The binder covered a loop-rich surface of a barstar domain-containing protein from Bacteroidota, where aromatic and aliphatic side chains lay among acidic ones. Binding was never measured; all structures and outcomes came from computational prediction.

Target sequence: MTILNSTNNQDFPFEWVNLDFFPDSKGSRYEIYLNKNNNLLEDLLQMFRSLFQSVDNNIKIYNYSWWDFCLDTWDIENDDYNYELTGKSNESKAYLKMLQSSFIEKDYSGICTCNDWNKFLPLVLTCILTHQAPYSPLFFNTEEDFFFYFHHTGSIGFYHNSERTSVKKIMSIAEREYRIVAYPPPC

Starting 86-residue minibinder: MLNARKKFNSLSGDEKKKVYLHRKFYSLRYRYLAAEASSEENDEEKEKIIDELKKLADYIVKYGLEDDLEEIVEILKEVFGIDLNN

In silico complex, binder last:
Amino acid sequence: MTILNSTNNQDFPFEWVNLDFFPDSKGSRYEIYLNKNNNLLEDLLQMFRSLFQSVDNNIKIYNYSWWDFCLDTWDIENDDYNYELTGKSNESKAYLKMLQSSFIEKDYSGICTCNDWNKFLPLVLTCILTHQAPYSPLFFNTEEDFFFYFHHTGSIGFYHNSERTSVKKIMSIAEREYRIVAYPPPC
Amino acid sequence: MLNARKKFNSLSGDEKKKVYLHRKFYSLRYRYLAAEASSEENDEEKEKIIDELKKLADYIVKYGLEDDLEEIVEILKEVFGIDLNN
């Protein structure tokens, strides 16, 4: 069983989202912060489980380029991408090995499904938290009309376009167990 | 964010160098600050990061990006003791 499966769908599905500039999107925008913590990786993993585990079977992942995720993959001297593992950071190697073992094509842009969040999330979050990856992939649920992404400082950006049952549950947990901020701020 | 990655691939080679070096610098700075805050002795890791910062400084000079990356050049000198004039 591979960690990821690529889909044939290359498009991020939400027409209400401005992929060029998220604040111009329709819908509601929030940031969900960890409280005080000493271990960002474990605390973000726990936040994912607390907020999303009940619907994680229906969460898919979008990335414009899966193989170019880490800074180590771009070769400044040759102005080209280089996917050889030798010389890359340990976190970049682990991430790229996951792509290889999941048979993700090097030029793939689009949606993947996840078969093992416990293996996938630590690999991706380690790259984000160490600044090897400058951006998070986008996590989304088409049926519940929300998406989110991680920030290296210990938060999740969360957007939704309707208050379906799962969104209400996620928001309730965020208000109870974390610190949630709406954007724009209330007047 | 997604837009920034798509835009990176469409940039000229000169603009890609500027964006890459900017991102790489802050990645190295994060690793250095994390090594400093660790309760374990991390002198070897810090030394490796300093060597990478020196290589980054060489690229800034090689590609003529001192003005474009002026804030980074100042931090390299003031915080890390790396003077691009040497």
């Amino acid at each position: 069983m591979t960690i990821l499966n690529s889909t044939n769908n290359q498009d991020f599905p939400f027409e209400w989202v401005n992929l060029d500039f998220f604040p111009d999107s329709k819908g509601s925008r929030y940031e969900i912060y960890l409280n005080k913590n000493n271990n960002l990786l474990e605390d973000l993993l726990q936040m994912f489980r607390s907020l999303f585990q009940s619907v994680d079977n229906n969460i898919k992942i979008y990335n414009y380029s899966w193989w170019d995720f880490c800074l180590d993959t771009w070769d400044i001297e040759n102005d080209d991408y280089n996917y050889e593992l030798t010389g890359k950071s340990n976190e970049s190697k682990a991430y790229l090995k996951m792509l290889q073992s999941s048979f993700i094509e090097k030029d793939y842009s689009g949606i993947c499904t996840c078969n093992d969040w416990n293996k996938f999330l630590p690999l991706v979050l380690t790259c984000i938290l160490t600044h090897q990856a400058p951006y998070s992939p986008l996590f989304f649920n088409t049926e519940e009309d929300f998406f989110f992404y991680f920030h290296h400082t210990g938060s999740i950006g969360f957007y939704h376009n309707s208050e379906r049952t799962s969104v209400k549950k996620i928001m309730s947990i965020a208000e109870r167990e974390y610190r949630i901020v709406a954007y724009p701020p209330p007047c | 964010m997604l837009n920034a990655r798509k835009k990176f691939n469409s940039l000229s080679g000169d603009e890609k160098k500027k964006v890459y070096l900017h991102r790489k610098f802050y990645s190295l700075r994060y690793r250095y600050l994390a090594a400093e805050a660790s309760s374990e002795e991390n002198d070897e890791e810090k030394e490796k990061i300093i060597d990478e910062l020196k290589k980054l400084a060489d690229y800034i000079v090689k590609y003529g990006l001192e003005d474009d990356l002026e804030e980074i050049v100042e931090i390299l000198k003031e915080v890390f003791g790396i003077d691009l004039n040497n």

The binder's first helix ran across target Leu71, Trp74 and Ile76 toward His131. Its N-terminal loop lay by target Tyr64, Asp68 and Tyr135, and its second helix by Ile76 and Glu77. Each variant was built from and compared with the reference, the best design up to that point.

## Variant 1: R23K, Y30N

If tested, R23K with Y30N should come out level with the reference, according to the prediction. In a shifted pose, binder Lys23 hydrogen-bonded to target His131, whereas the arginine had bonded to Tyr135. Binder Asn30 only grazed His131, giving up the tyrosine's hydrogen bond to the target Leu129 backbone. New contacts from binder Phe8 may have compensated.

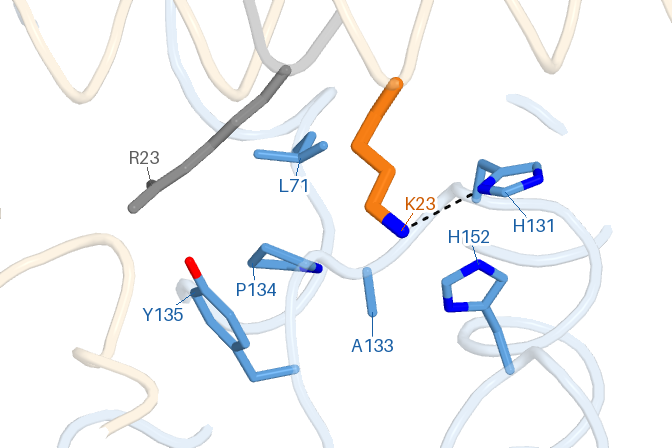
R23K near target Leu71, His131 and Tyr135, with the old side chain gray, the new one orange and target residues blue. In every panel, a dashed line is a polar contact in that particular model; the description keeps to bonds found in a majority of the models.

## Variant 2: N3I, R5K, Y30W

The predicted effect of N3I, R5K and Y30W on binding was a reduction. Binder Asn3 had touched target Asp20, Arg5 had hydrogen-bonded to the Asp68 and Phe69 backbone, and Tyr30 had bonded to Leu129. The variant could not be placed reliably, leaving the cause unresolved.

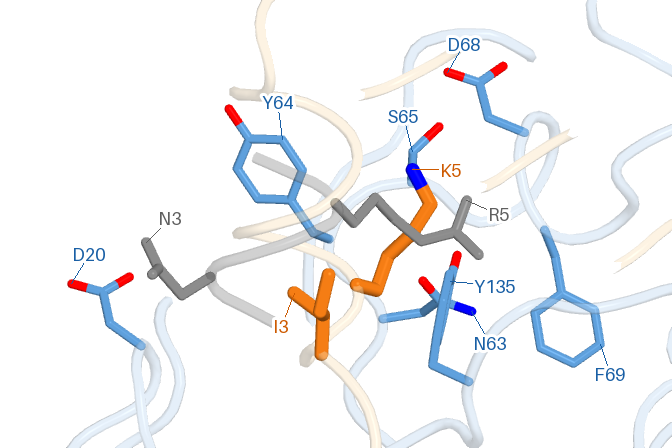
R5K and N3I near target Asp20, Asp68 and Phe69.

## Variant 3: L21F, Y30F

L21F with Y30F was likely a large setback, by the prediction, and gave no dependable pose. Binder Leu21 had rested on target Ile76, where a ring may have been too bulky. Binder Phe30 lacked the tyrosine's hydroxyl, although Variant 1 had tolerated that absence.

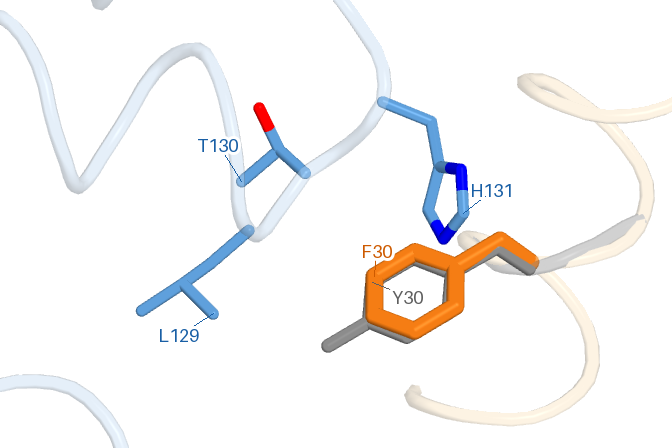
Y30F near target Leu129, Thr130 and His131, with the variant laid onto the earlier pose.

## Variant 4: R5E, K6Q, K17P

The computed binding call for R5E, K6Q and K17P was a loss, with the placement uncertain. The swaps removed positive side chains that had met target Asp68, Tyr64 and Ile76, respectively. Binder Glu5 might have repelled Asp68, and Pro17 might have distorted the first helix.

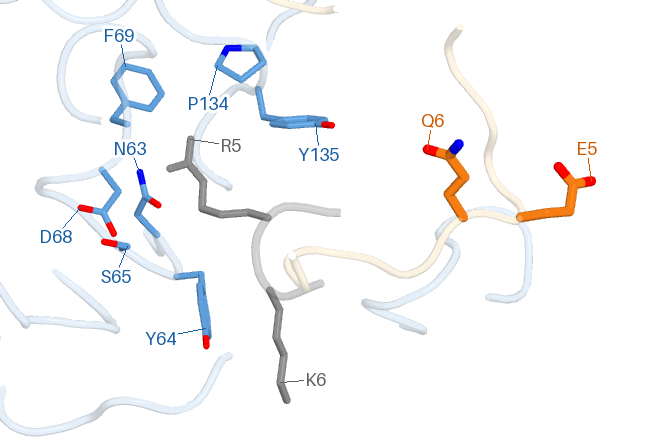
R5E and K6Q near target Tyr64 and Asp68, with the variant laid onto the earlier pose.

## Variant 5: Y20Q, R23P

Predicted binding deteriorated sharply after Y20Q and R23P, and no trustworthy complex emerged. Binder Tyr20 had spanned target Leu71, Trp74 and Ile76, a hydrophobic patch poorly suited to glutamine. Proline, replacing an arginine that bonded to target Tyr135, may also have broken the helix.

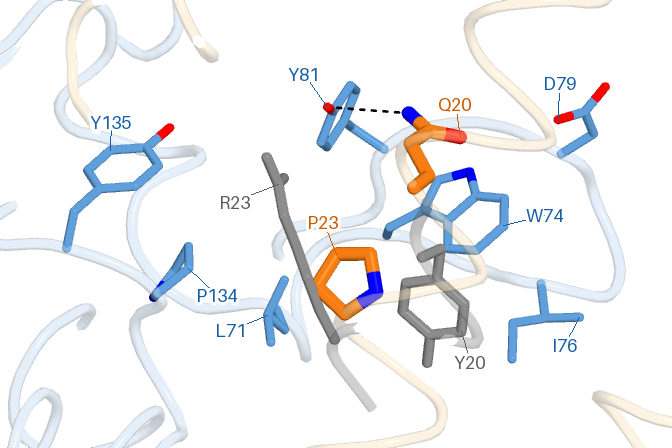
Y20Q and R23P near target Leu71, Trp74, Ile76 and Tyr135.

## Variant 6: R5K, Y63F

R5K with Y63F was expected to come out behind the reference. Binder Lys5 kept the arginine's hydrogen bond to the target Asp68 backbone but lost Phe69 and Tyr64. In the second helix, Phe63 met target Ile76 as the tyrosine had. The loop's reduced contact may have mattered in this pose, but neither swap was isolated.

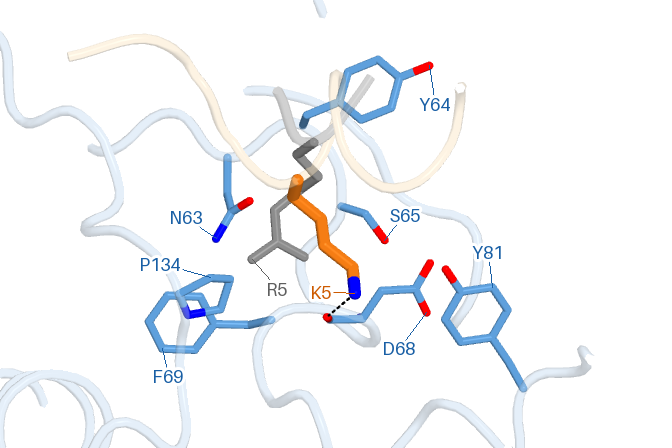
R5K near target Tyr64, Asp68 and Phe69.

## Variant 7: N3L, A4S, Y63W

The modelled effect of N3L, A4S and Y63W was weaker binding. Binder Leu3 gave up target Asp20, Ser4 traded Tyr135 for a hydrogen bond to the Leu19 backbone, and Trp63 reached Glu77 as well as Ile76. These gains apparently did not offset losses elsewhere, including binder Asn9's bond to target Tyr81 and Leu21's contact with Ile76.

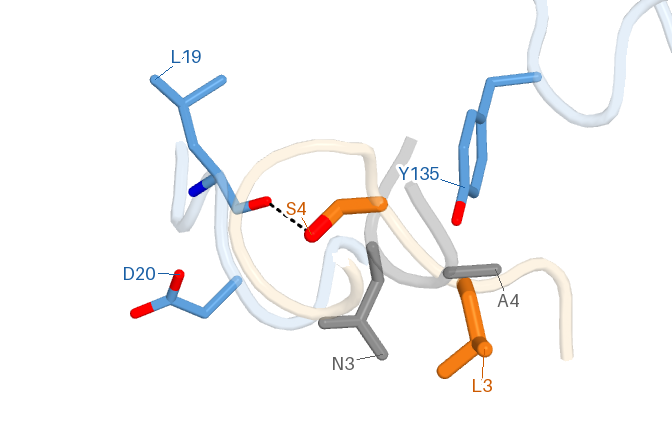
N3L and A4S near target Leu19, Asp20 and Tyr135, with the old binder laid onto the new pose.

## Variant 8: M1Y, R5K

M1Y with R5K was a predicted improvement and became the reference. Binder Tyr1 made no lasting contact, whereas methionine had touched target Tyr135, and Lys5 left the Asp68 region for Leu19 and Phe22. As the pose shifted, binder Phe8 gained target Leu71 and Pro134. Because R5K had also appeared in poorer variants, the benefit may have come from the loop's overall rearrangement.

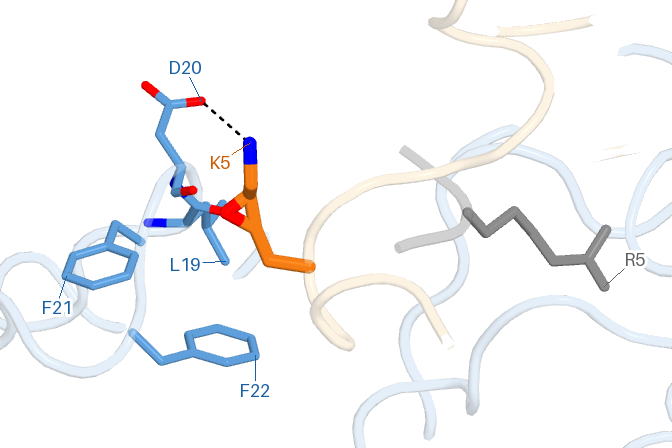
R5K near target Leu19 and Phe22, with the old binder laid onto the new pose.

## Variant 9: Y1M, A4S, R23Y

The computed call for Y1M, A4S and R23Y was no change, and they were not kept. Binder Met1 gained target Pro134, Tyr135 and His151, while Ser4, like alanine, remained peripheral. Tyr23 extended the arginine's Leu71 contact to His131, Ala133 and Pro134. The pose moved, and contacts lost by binder Lys5, Lys7 and Phe8 may have cancelled these gains.

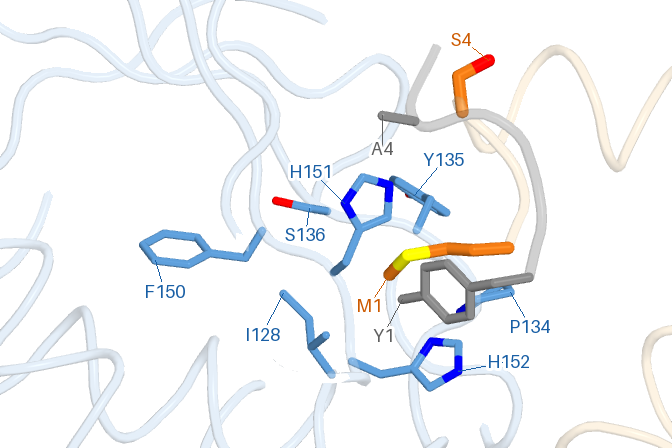
Y1M and A4S near target Pro134, Tyr135 and His151.

## Variant 10: R23Y, Y26L, R31H

Predicted binding improved greatly after R23Y, Y26L and R31H, and all were carried forward. Along the binder's first helix, Tyr23 added target Pro134 to its Leu71 contact, and Leu26 met His131 as the tyrosine had. His31 hydrogen-bonded to target Glu91 and lay against Thr130, where arginine had found no steady partner. This new anchor plausibly helped, although the swaps were not separated.

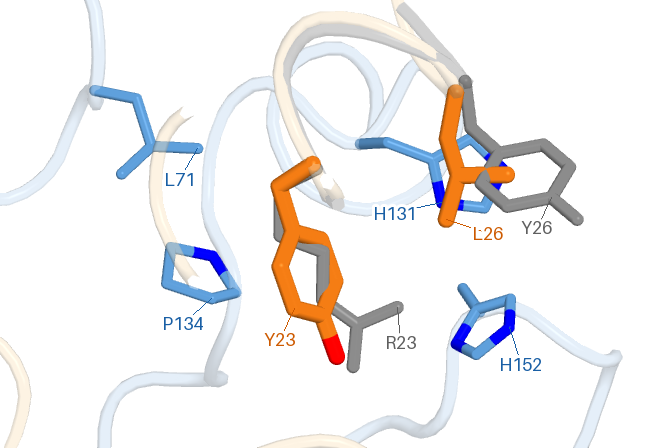
R23Y and Y26L near target Leu71, His131 and Pro134.

## Variant 11: K16R, L26Y

The prediction placed K16R with L26Y behind the reference. Binder Arg16 retained the lysine's contacts with target Trp74 and Tyr81 and added a salt bridge to Asp79. Tyr26, like leucine, met target His131. Binder Tyr59 lost its packing against target Glu77, but the contacts did not clearly explain the decline.

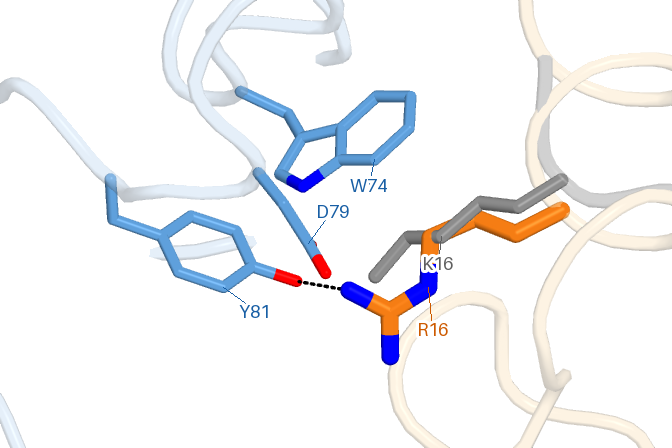
K16R near target Trp74, Asp79 and Tyr81.

## Variant 12: K5V, Y23I

The expected effect of K5V with Y23I was reduced binding. Binder Val5 settled against target Tyr135, which lysine had only brushed, and Ile23 kept Leu71 and Pro134 while adding His131. The contacts offered no explanation, though β-branched isoleucine may have suited this helical site less well than a flat ring.

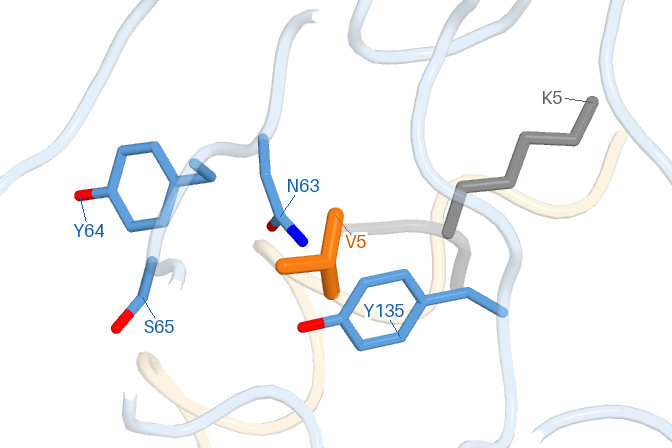
K5V near target Tyr64 and Tyr135, with the old binder laid onto the new pose.

## Variant 13: N9D, H31R

N9D with H31R was modelled as a major setback. Binder Asp9 kept the hydrogen bond to target Tyr81 but lost the one to Asp68, a poor partner for another carboxylate. Binder Arg31 scarcely reached target Glu91, forfeiting histidine's hydrogen bond and its Thr130 contact. The pose shifted, and binder Phe8 left target Leu71.

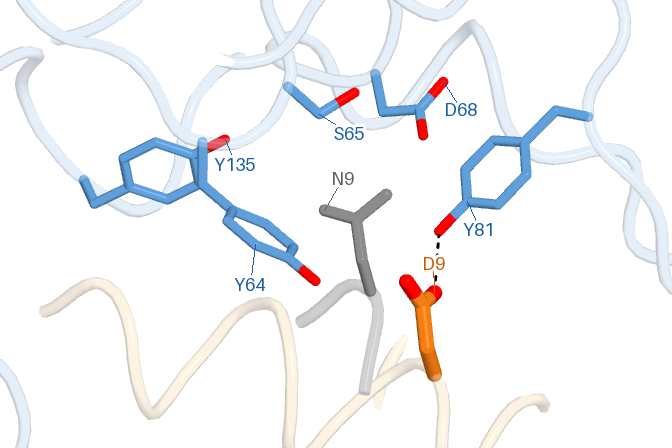
N9D near target Asp68 and Tyr81.

## Variant 14: K16Q, K17R

The predicted call for K16Q with K17R was a loss. Binder Gln16 stayed against target Trp74 but dropped the lysine's hydrogen bond to Tyr81, while Arg17 kept Ile76 and formed a salt bridge with Asp79. Binder Phe8 also lost target Leu71, and Asn9 its bond to Asp68, which perhaps outweighed the new ion pair.

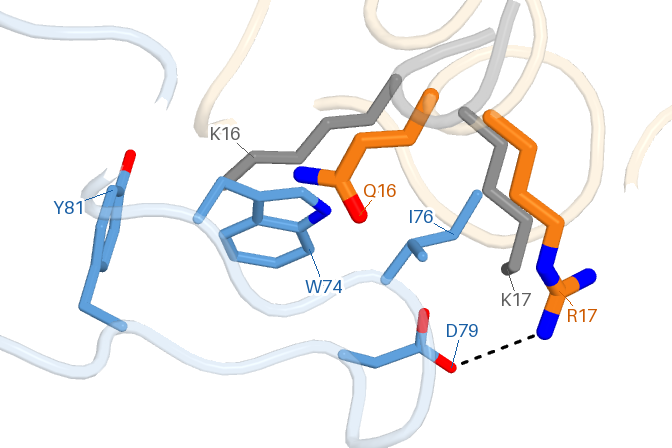
K17R and K16Q near target Trp74, Ile76, Asp79 and Tyr81.

## Variant 15: Y1M, K5R, N9D

Computed binding remained comparable after Y1M, K5R and N9D, so the reference stood. Binder Met1 exchanged target His151 for Tyr135, and Arg5 regained hydrogen bonds to the Asp68 and Phe69 backbone. Binder Asp9 still bonded to target Tyr81 but sat near the like-charged Asp68. Its tolerance here implicated H31R in the decline of Variant 13, although Arg5 may have masked the repulsion.

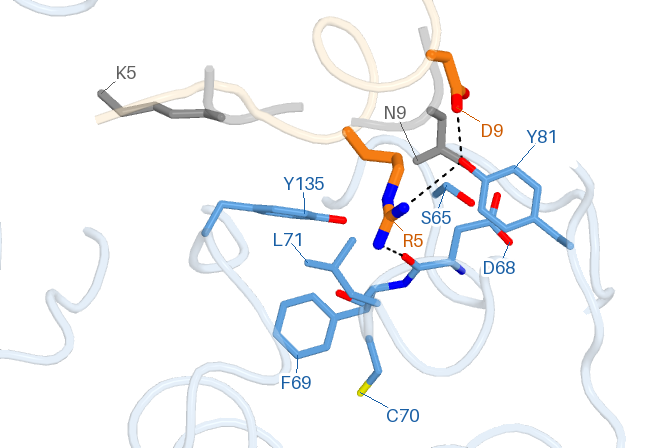
K5R and N9D near target Asp68, Phe69 and Tyr81, with the old binder laid onto the new pose.

## Final design

Variant 10 was the best overall, carrying M1Y, R5K, R23Y, Y26L and R31H. It was predicted to bind far better than the starting design, with a confidently modelled interface.

Final sequence: YLNAKKKFNSLSGDEKKKVYLHYKFLSLRYHYLAAEASSEENDEEKEKIIDELKKLADYIVKYGLEDDLEEIVEILKEVFGIDLNN

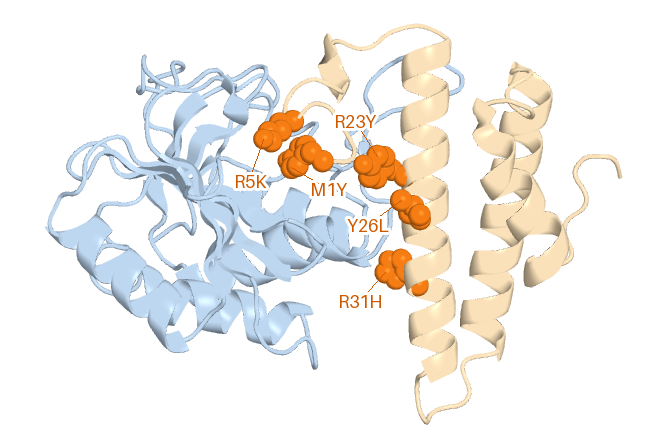
The final complex, with the target pale blue, the binder pale orange and side chains that differ from the start as orange spheres.

The predictions favored a hydrophobic center, with binder Phe8, Tyr20, Leu21 and Tyr63 covering target Leu71, Trp74 and Ile76. Further along the first helix, they favored the combination of a ring at binder position 23 against target Pro134, leucine at 26 against His131 and histidine at 31 bonding to Glu91. Hydrogen-bonding or charged side chains lined the rim: binder Asn9 and Lys16 met target Tyr81, Lys24 paired with Asp72, and Tyr59 bonded to Glu77.

Most swaps came in groups, so individual preferences remained inferences. The predictions argued against proline in the first helix, a polar replacement for binder Tyr20 and arginine in place of His31. They also did not reward arginine at binder position 16 or 17, despite the added salt bridge to target Asp79.